The target was an OmpR/PhoB-type domain from Alphaproteobacteria: MKPTAYYERRIVELETEVERLTQVAEADRGKRAPLEWGLTPAENAIVCRLAFRELASVESLRMAAGSKSNGTVRVQLHNAKRKLKPHGYTIRNIYGHGYTVSDRLKLKREICGA

The starting binder was a nanobody, numbered here sequentially along its chain: QVQLVESGGGLVQAGGSLRLSCAASGRIDSNYIMGWFRQAPGKERDIVAAIFWSGGTAYYADSVKGRFTISRDNAKNTVYLQMNSLKPEDTAVYYCNAFNIDSGRGPDDGSWGQGTQVTVSS

A model of the two together, with the target as the first chain:
Amino acid sequence: MKPTAYYERRIVELETEVERLTQVAEADRGKRAPLEWGLTPAENAIVCRLAFRELASVESLRMAAGSKSNGTVRVQLHNAKRKLKPHGYTIRNIYGHGYTVSDRLKLKREICGA
Amino acid sequence: QVQLVESGGGLVQAGGSLRLSCAASGRIDSNYIMGWFRQAPGKERDIVAAIFWSGGTAYYADSVKGRFTISRDNAKNTVYLQMNSLKPEDTAVYYCNAFNIDSGRGPDDGSWGQGTQVTVSS
Repeated sequence: MKPTAYYERRIVELETEVERLTQVAEADRGKRAPLEWGLTPAENAIVCRLAFRELASVESLRMAAGSKSNGTVRVQLHNAKRKLKPHGYTIRNIYGHGYTVSDRLKLKREICGA
Repeated sequence: QVQLVESGGGLVQAGGSLRLSCAASGRIDSNYIMGWFRQAPGKERDIVAAIFWSGGTAYYADSVKGRFTISRDNAKNTVYLQMNSLKPEDTAVYYCNAFNIDSGRGPDDGSWGQGTQVTVSS
């Protein structure tokens, strides 16, 4: 394979991956939990991802929130958990694999832009 | 308040298959996760596979992915574990578990079956 052909193939592969990641990140665009819950935009993205999926990986949540690191996502999850508790919702890590929310179908009904 | 009855354990040669069943009595709702843990002698009880009761999303431990399949039959209040390509390291007591996502301590506060022995000979 000539060097030019190698780089052309690599560019297509990268463009394909960028499109895939963008679709995952924006899957829940426009969805909004009740404003009175006081969620930040990142926390809202996390809560909406949890409401529309039975199980969400930390990577999926990071992409939804636009966060740079898993550490940042874990802080945002902690804050979201605290803000959801008064409304009767539990966010739980499942076997170190991903996160889920209790009463998900009820939570889904509370979210606008569904 | 949920009671779990396991069946299907036994002795099998390496490469063989077994199917475990766990029938639940009592109410199982959309907040429940059901699944299997296993415990080998001298080891801690480890998650094998789990399934969300509502939508049927499944989780598998890395050591069993591609070999084990968990499924549920909501009408029969039953979960199944199809175990294929069994290896000697799969030898353990297999426990059915059901827990509510709202529980404070997760599976530990849920309901457990009595366990069924699976032995894989080489």

The site lay mostly on the target's strands and loops, around Glu54, Leu55 and the stretch from Thr90 to Asp103. The nanobody met it with all three binding loops (CDR1, CDR2 and CDR3) and a little framework. Every structure and outcome that follows was computed rather than measured. All changes were to the binder, and the starting design served as the initial best design so far.

The first candidate had lysine in place of Ser54, tyrosine in place of Gly104 and serine in place of Gly106. Its predicted binding was severely impaired, and no reliable complex emerged. Ser54 in CDR2 had only grazed the target's Glu54, as the two CDR3 glycines had its Arg92. The glycines may have allowed a needed loop shape, but the old contacts offered no clear explanation.

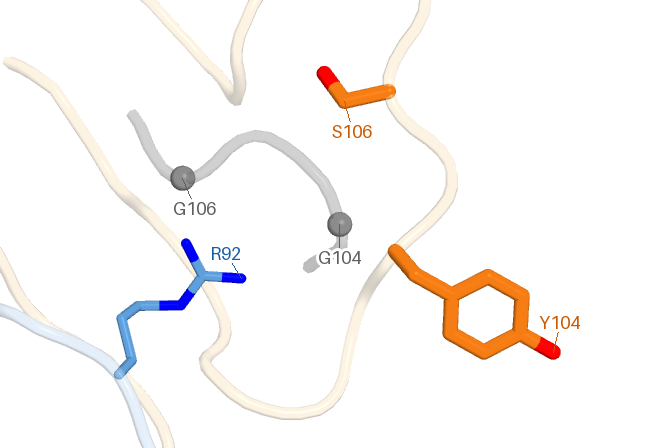
Tyr104 and Ser106 overlaid on the earlier pose near the target's Arg92, with old side chains gray, new ones orange and target residues blue. Throughout, dashed lines are the polar contacts of just the one model drawn; a bond that most other predictions lack is treated as absent in the text.

With glutamine in place of Asn31, valine in place of Ile33 and tyrosine in place of Phe52, recognition was expected to deteriorate sharply. The binder found no convincing pose. In CDR1, Asn31 had hydrogen-bonded to the target's Asp103, including its backbone, and Ile33 had rested on the target's Ile94. Phe52 in CDR2 had lain against the target's Glu54, Leu55 and Thr100. Even conservative changes can upset a close fit, and any of these could have done so.

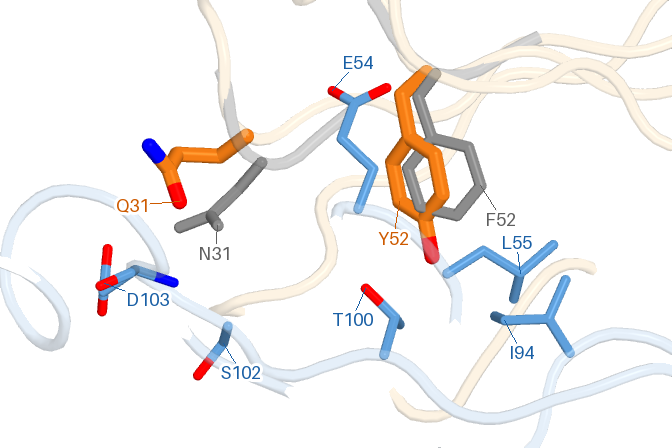
Tyr52 and Gln31 on the earlier pose, with the target's Glu54, Leu55, Thr100 and Asp103.

Given histidine in place of Asn31, lysine in place of Asp102 and serine in place of Gly104, the binder was predicted to bind far worse. Its placement became uncertain. Besides altering Asn31 and the lightly touching glycine, this candidate removed the CDR3 aspartate that had hydrogen-bonded to the target's Thr90 and Ser102 while sitting near the like-charged Asp103. The effects could not be separated.

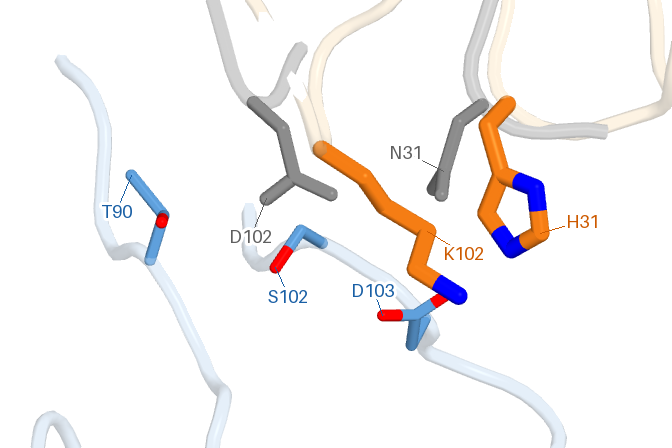
Lys102 and His31 on the earlier pose, beside the target's Thr90, Ser102 and Asp103.

For arginine in place of Ile101 alone, the computed strength of binding shrank greatly, leaving no dependable pose. This CDR3 isoleucine had packed against the target's Thr100 and Ser102, while its backbone hydrogen-bonded to the target's Arg92. A long, charged side chain probably suited that spot poorly, particularly with another arginine nearby.

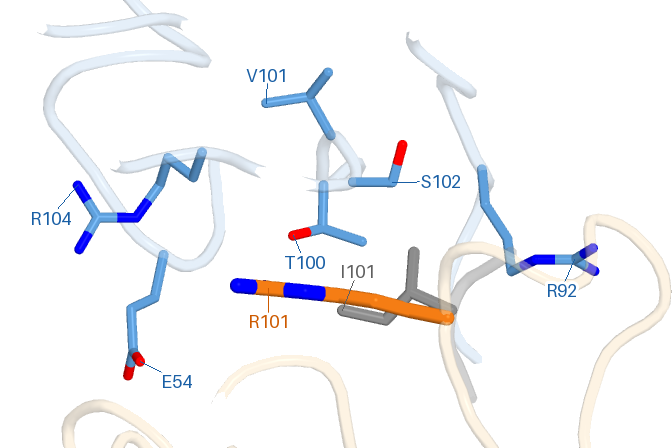
Arg101 on the earlier pose, among the target's Arg92, Thr100 and Ser102.

A candidate with glutamine in place of Asn31, histidine in place of Phe52 and glutamate in place of Ser103 seemed a much weaker binder when modelled. It could not be placed with confidence. Glutamine would have carried the amide of Asn31 one carbon farther out, and histidine offered a smaller, more polar ring. Ser103 in CDR3 had bonded to the target's Arg92 through its backbone, which glutamate could in principle also do.

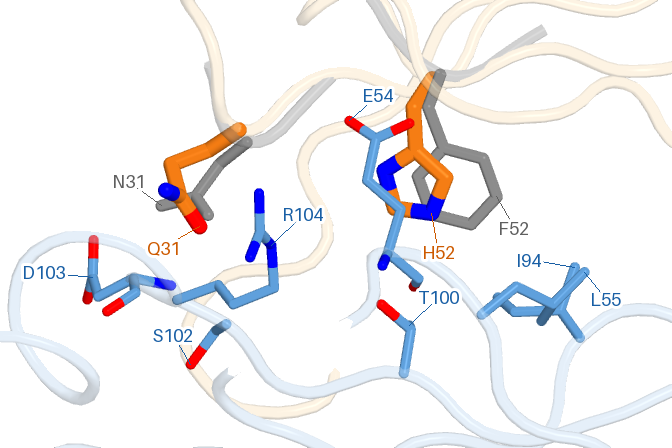
His52 and Gln31 on the earlier pose, near the target's Glu54, Leu55, Thr100 and Asp103.

Serine in place of Ala50, leucine in place of Phe52 and valine in place of Ser54, all in CDR2, were computed to be strongly negative for binding. No trustworthy pose resulted. Ala50 had leaned on the target's Tyr95, while Ser54 had contributed little contact. Leucine kept position 52 hydrophobic but lacked the flat ring, one possible cause among three.

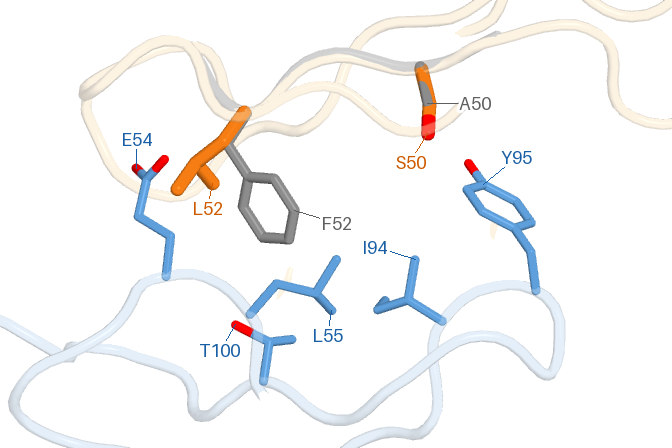
Leu52 and Ser50 on the earlier pose, with the target's Glu54, Leu55, Tyr95 and Thr100.

With lysine in place of Asp102, aspartate in place of Gly104 and tyrosine in place of Pro107, predicted binding improved. Lys102 formed a salt bridge with the target's Asp103, replacing repulsion with attraction. It gave up the aspartate's hydrogen bonds but bonded to the backbone of the target's Gly88 and packed on its Ser102. Asp104 still only brushed the target's Arg92, and Tyr107 lay on its Tyr95, as the proline had. Elsewhere, the binder's Tyr59 reached the target's Ile94, and Ala50 eased off the target's Tyr95.

The charge reversal was a plausible source of the gain, but it was not isolated, and the same lysine had appeared in a much poorer candidate. All three changes were carried forward as the best design so far.

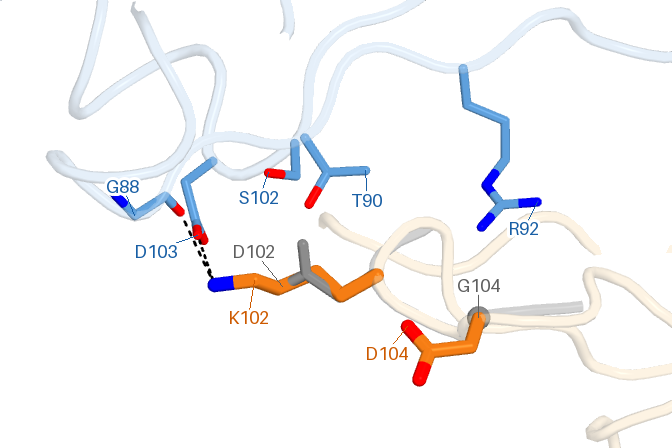
Lys102 and Asp104 with the target's Gly88, Thr90, Arg92, Ser102 and Asp103.

With proline in place of Arg105 in CDR3, recognition was expected to deteriorate. Proline packed against the target's Arg92, which the arginine had hardly reached. The binder's Ala50 regained the target's Tyr95, while Tyr59 lost the target's Ile94. Proline restricts the backbone and has no amide hydrogen, so it may have cost the loop more than the contact repaid.

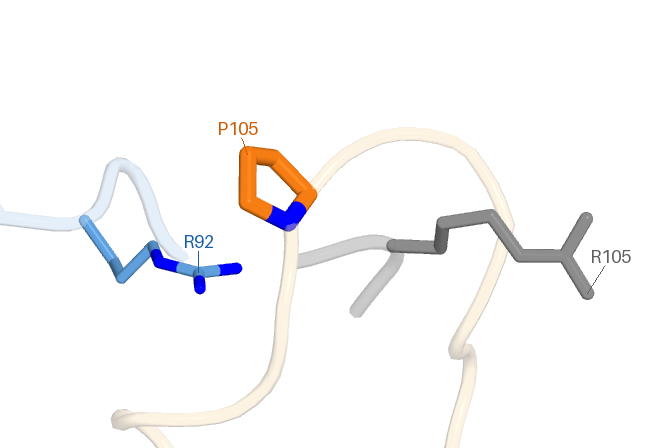
Pro105 beside the target's Arg92.

Given arginine in place of Ile101, now on the updated design, the binder was predicted to bind far worse. It adopted a different pose. Instead of the isoleucine's contacts with the target's Arg92, Thr100 and Ser102, Arg101 formed a salt bridge with the target's Glu13, packed on its Glu17 and sat near its like-charged Arg10. A new salt bridge meant little once the original fit was gone.

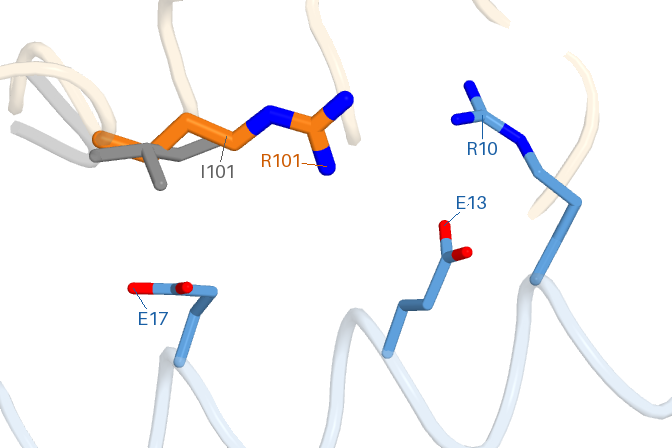
Arg101 with the target's Arg10, Glu13 and Glu17, the old binder laid onto the new pose.

For lysine in place of both Asn31 and Ser54, with histidine in place of Gly56, the computed strength of binding fell steeply. No credible complex formed. Ser54 and Gly56 had skimmed the target's Glu54, and Asn31 had bonded to its Asp103, so both lysines were put near acids. Opposite charge was apparently not enough, perhaps because the larger side chains did not fit.

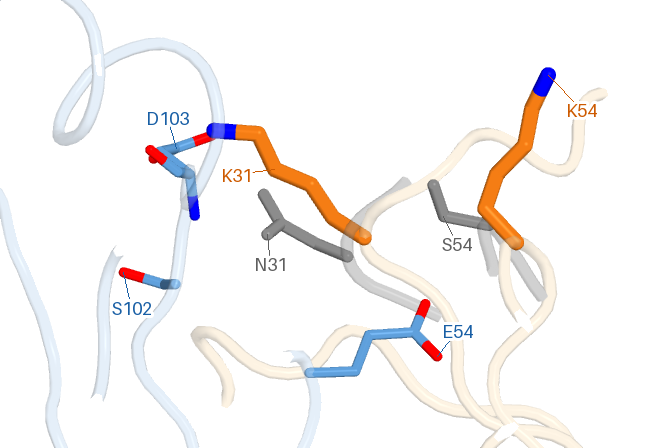
Lys31 and Lys54 on the earlier pose, near the target's Glu54, Ser102 and Asp103.

A candidate with threonine in place of both Asn31 and Ile33, and asparagine in place of Ala50, seemed much weaker in the model. Its pose was unresolved. Threonine may have been too short to reproduce the bonds from Asn31 to the target's Asp103. The other two changes brought polar groups toward the target's Ile94 and Tyr95, a largely hydrophobic surface.

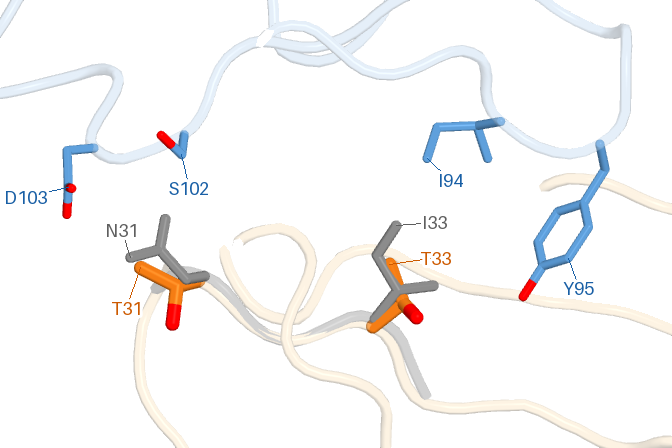
Thr31 and Thr33 on the earlier pose, with the target's Ile94, Tyr95, Ser102 and Asp103.

Glutamate in place of Asp108 in CDR3 was computed to be positive for binding. Neither residue touched the target steadily, and the binder's Ile101 even lost its packing against the target's Arg92. The contacts did not explain the gain. The change was kept in the best design so far.

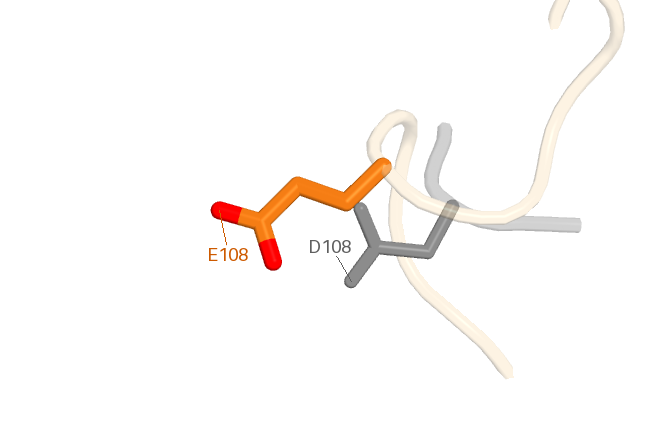
Glu108, with no target residue close enough to be drawn.

With methionine in place of Arg105, predicted binding was essentially unchanged, and the change was not kept. Both side chains only skirted the target's Arg92, and the binder's Asn31 lost a contact with the target's Ser102. Simply removing the positive charge at position 105 seemed to achieve little.

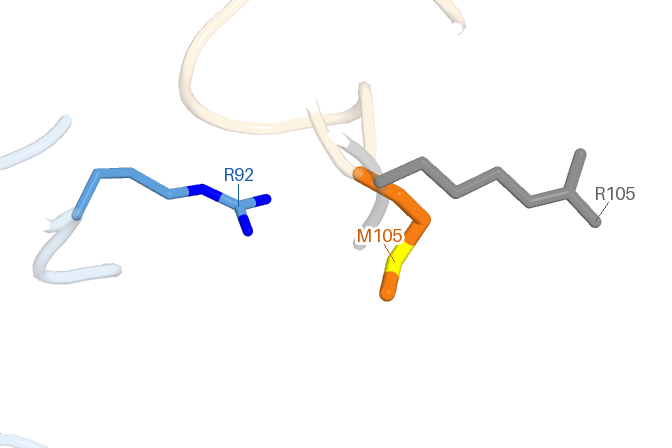
Met105 near the target's Arg92.

With alanine in place of Gly56 in CDR2, recognition was expected to worsen. The backbone hydrogen bond to the target's Glu54 survived, and the binder's Thr57 gained contact with the target's Leu55. The contacts therefore did not account for the loss, though this turn may have needed backbone angles that come most easily to glycine.

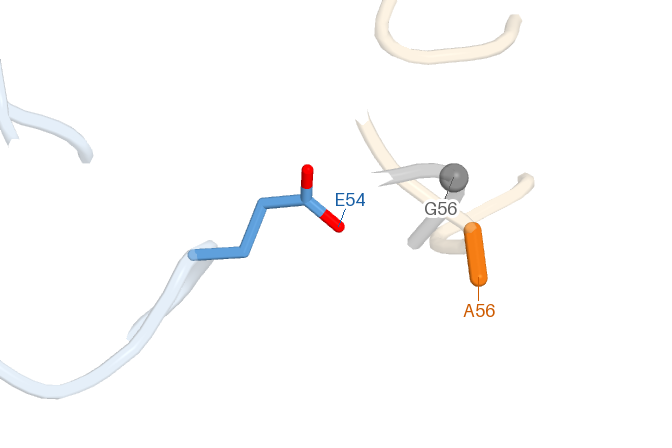
Ala56 beside the target's Glu54.

Given tryptophan in place of Phe99, glutamine in place of Asp104 and aspartate in place of Arg105, all in CDR3, the binder was predicted to bind better. Phe99 had packed on the target's Arg92, and the larger tryptophan covered its Ile94 as well. Positions 104 and 105 had scarcely touched that arginine, but Gln104 now hydrogen-bonded to it through the backbone and Asp105 formed a salt bridge with it. The binder's Lys102 added another backbone bond to it, and Phe52 reached the target's Ile94. Meanwhile, Asn31 lost its packing on the target's Ser102, and Ile101 on the target's Thr100.

Surrounding the target's Arg92 with a ring, backbone bonds and an opposite charge probably helped, though no single change could be credited. All three entered the best design so far.

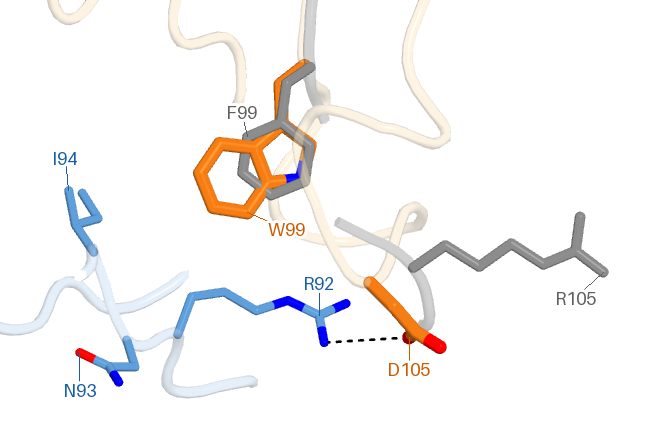
Trp99 and Asp105 with the target's Arg92, Asn93 and Ile94.

For glycine in place of Asn31, the computed strength of binding dropped drastically, and no secure pose remained. Glycine had no side chain to hydrogen-bond with or pack against the target's Asp103. This lone change suggested that the asparagine was an anchor, consistent with the poor showing of every earlier candidate that replaced it.

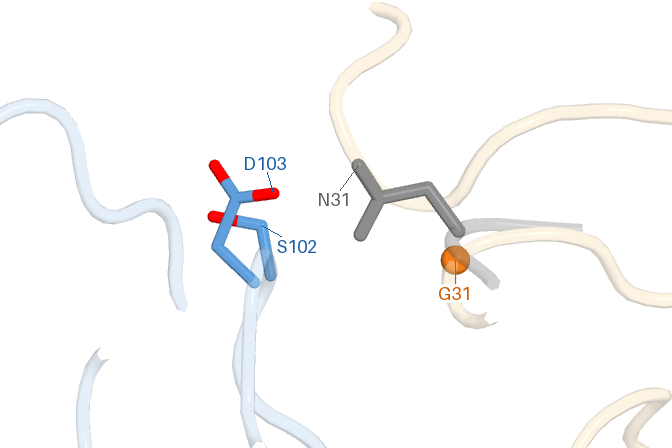
Gly31 near the target's Ser102 and Asp103.

A candidate with asparagine in place of both Phe52 and Ser54, and tryptophan in place of Tyr59, seemed a far weaker binder when modelled. Its position on the target was uncertain. Phe52 had covered the target's Glu54, Leu55, Ile94 and Thr100, with Tyr59 alongside on its Leu55, Ile94 and His97, while Ser54 stayed at the margin. Shrinking one aromatic residue to an amide and enlarging the other may have disrupted their shared patch.

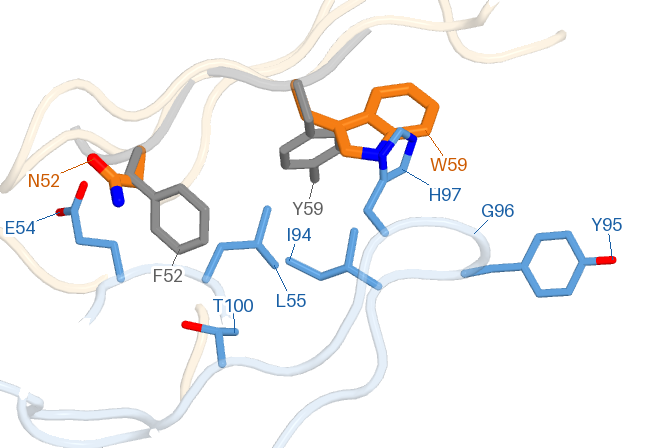
Trp59 and Asn52 on the earlier pose, with the target's Glu54, Leu55, Ile94, His97 and Thr100.

Tyrosine in place of Phe52, threonine in place of Ser54 and valine in place of Ile101 were computed to be strongly negative for binding. No reliable pose emerged. The changes added a hydroxyl to the packed ring, a methyl near the target's Glu54 and Leu105, and shortened the side chain resting on its Ser102. The fit seemed to tolerate little, though the responsible change was unknown.

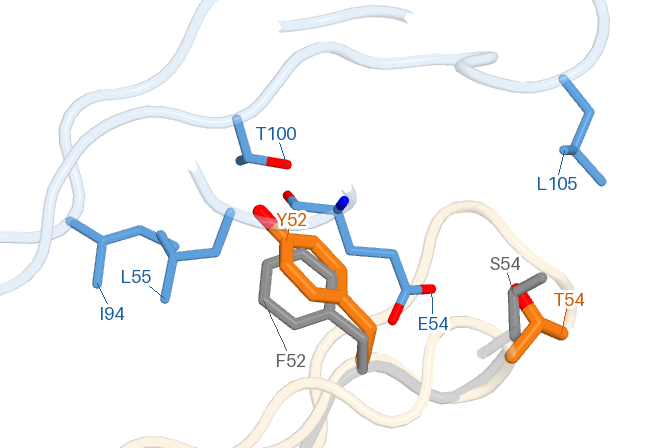
Tyr52 and Thr54 on the earlier pose, with the target's Glu54, Leu55, Ile94, Thr100 and Leu105.

The best design overall differed from the start only in CDR3, with Trp99, Lys102, Gln104, Asp105, Tyr107 and Glu108. Its interface was confidently modelled, and its predicted binding was far better than the starting design's.

Its sequence was: QVQLVESGGGLVQAGGSLRLSCAASGRIDSNYIMGWFRQAPGKERDIVAAIFWSGGTAYYADSVKGRFTISRDNAKNTVYLQMNSLKPEDTAVYYCNAWNIKSQDGYEDGSWGQGTQVTVSS

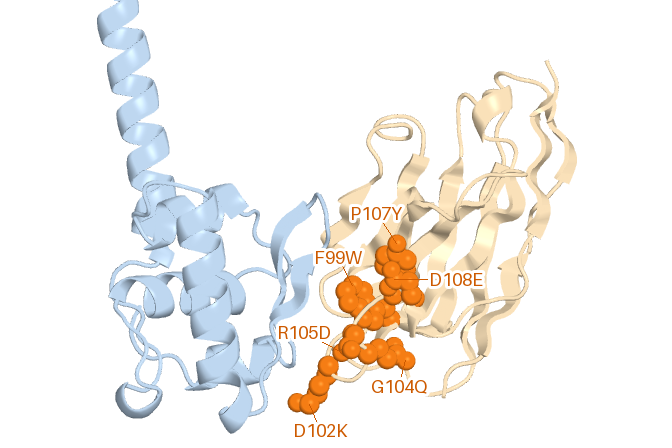
The whole final complex, with the target pale blue, the binder pale orange and side chains differing from the start as orange spheres.

The predictions favored a binder that held the target's Asp103 with a short amide, Asn31, and a positive charge, Lys102. They favored surrounding the target's Arg92 with a broad ring at binder position 99, an acid at 105 and backbone hydrogen bonds from 101, 102 and 104, with a hydrophobic isoleucine kept at 101. The patch around the target's Leu55 and Ile94 suited the aromatic Phe52 and Tyr59, while the target's Glu54 took hydrogen bonds from the binder's Gly55, Gly56 and Thr57. Glu108 was favored too, for no visible reason.

The clearest things to avoid, each tested alone, were glycine at binder position 31, arginine at 101, proline at 105 and alanine at 56. Every candidate that replaced Phe52 or Ser54 was also predicted to bind much worse, but always alongside other changes, so the case for preserving those two was less certain.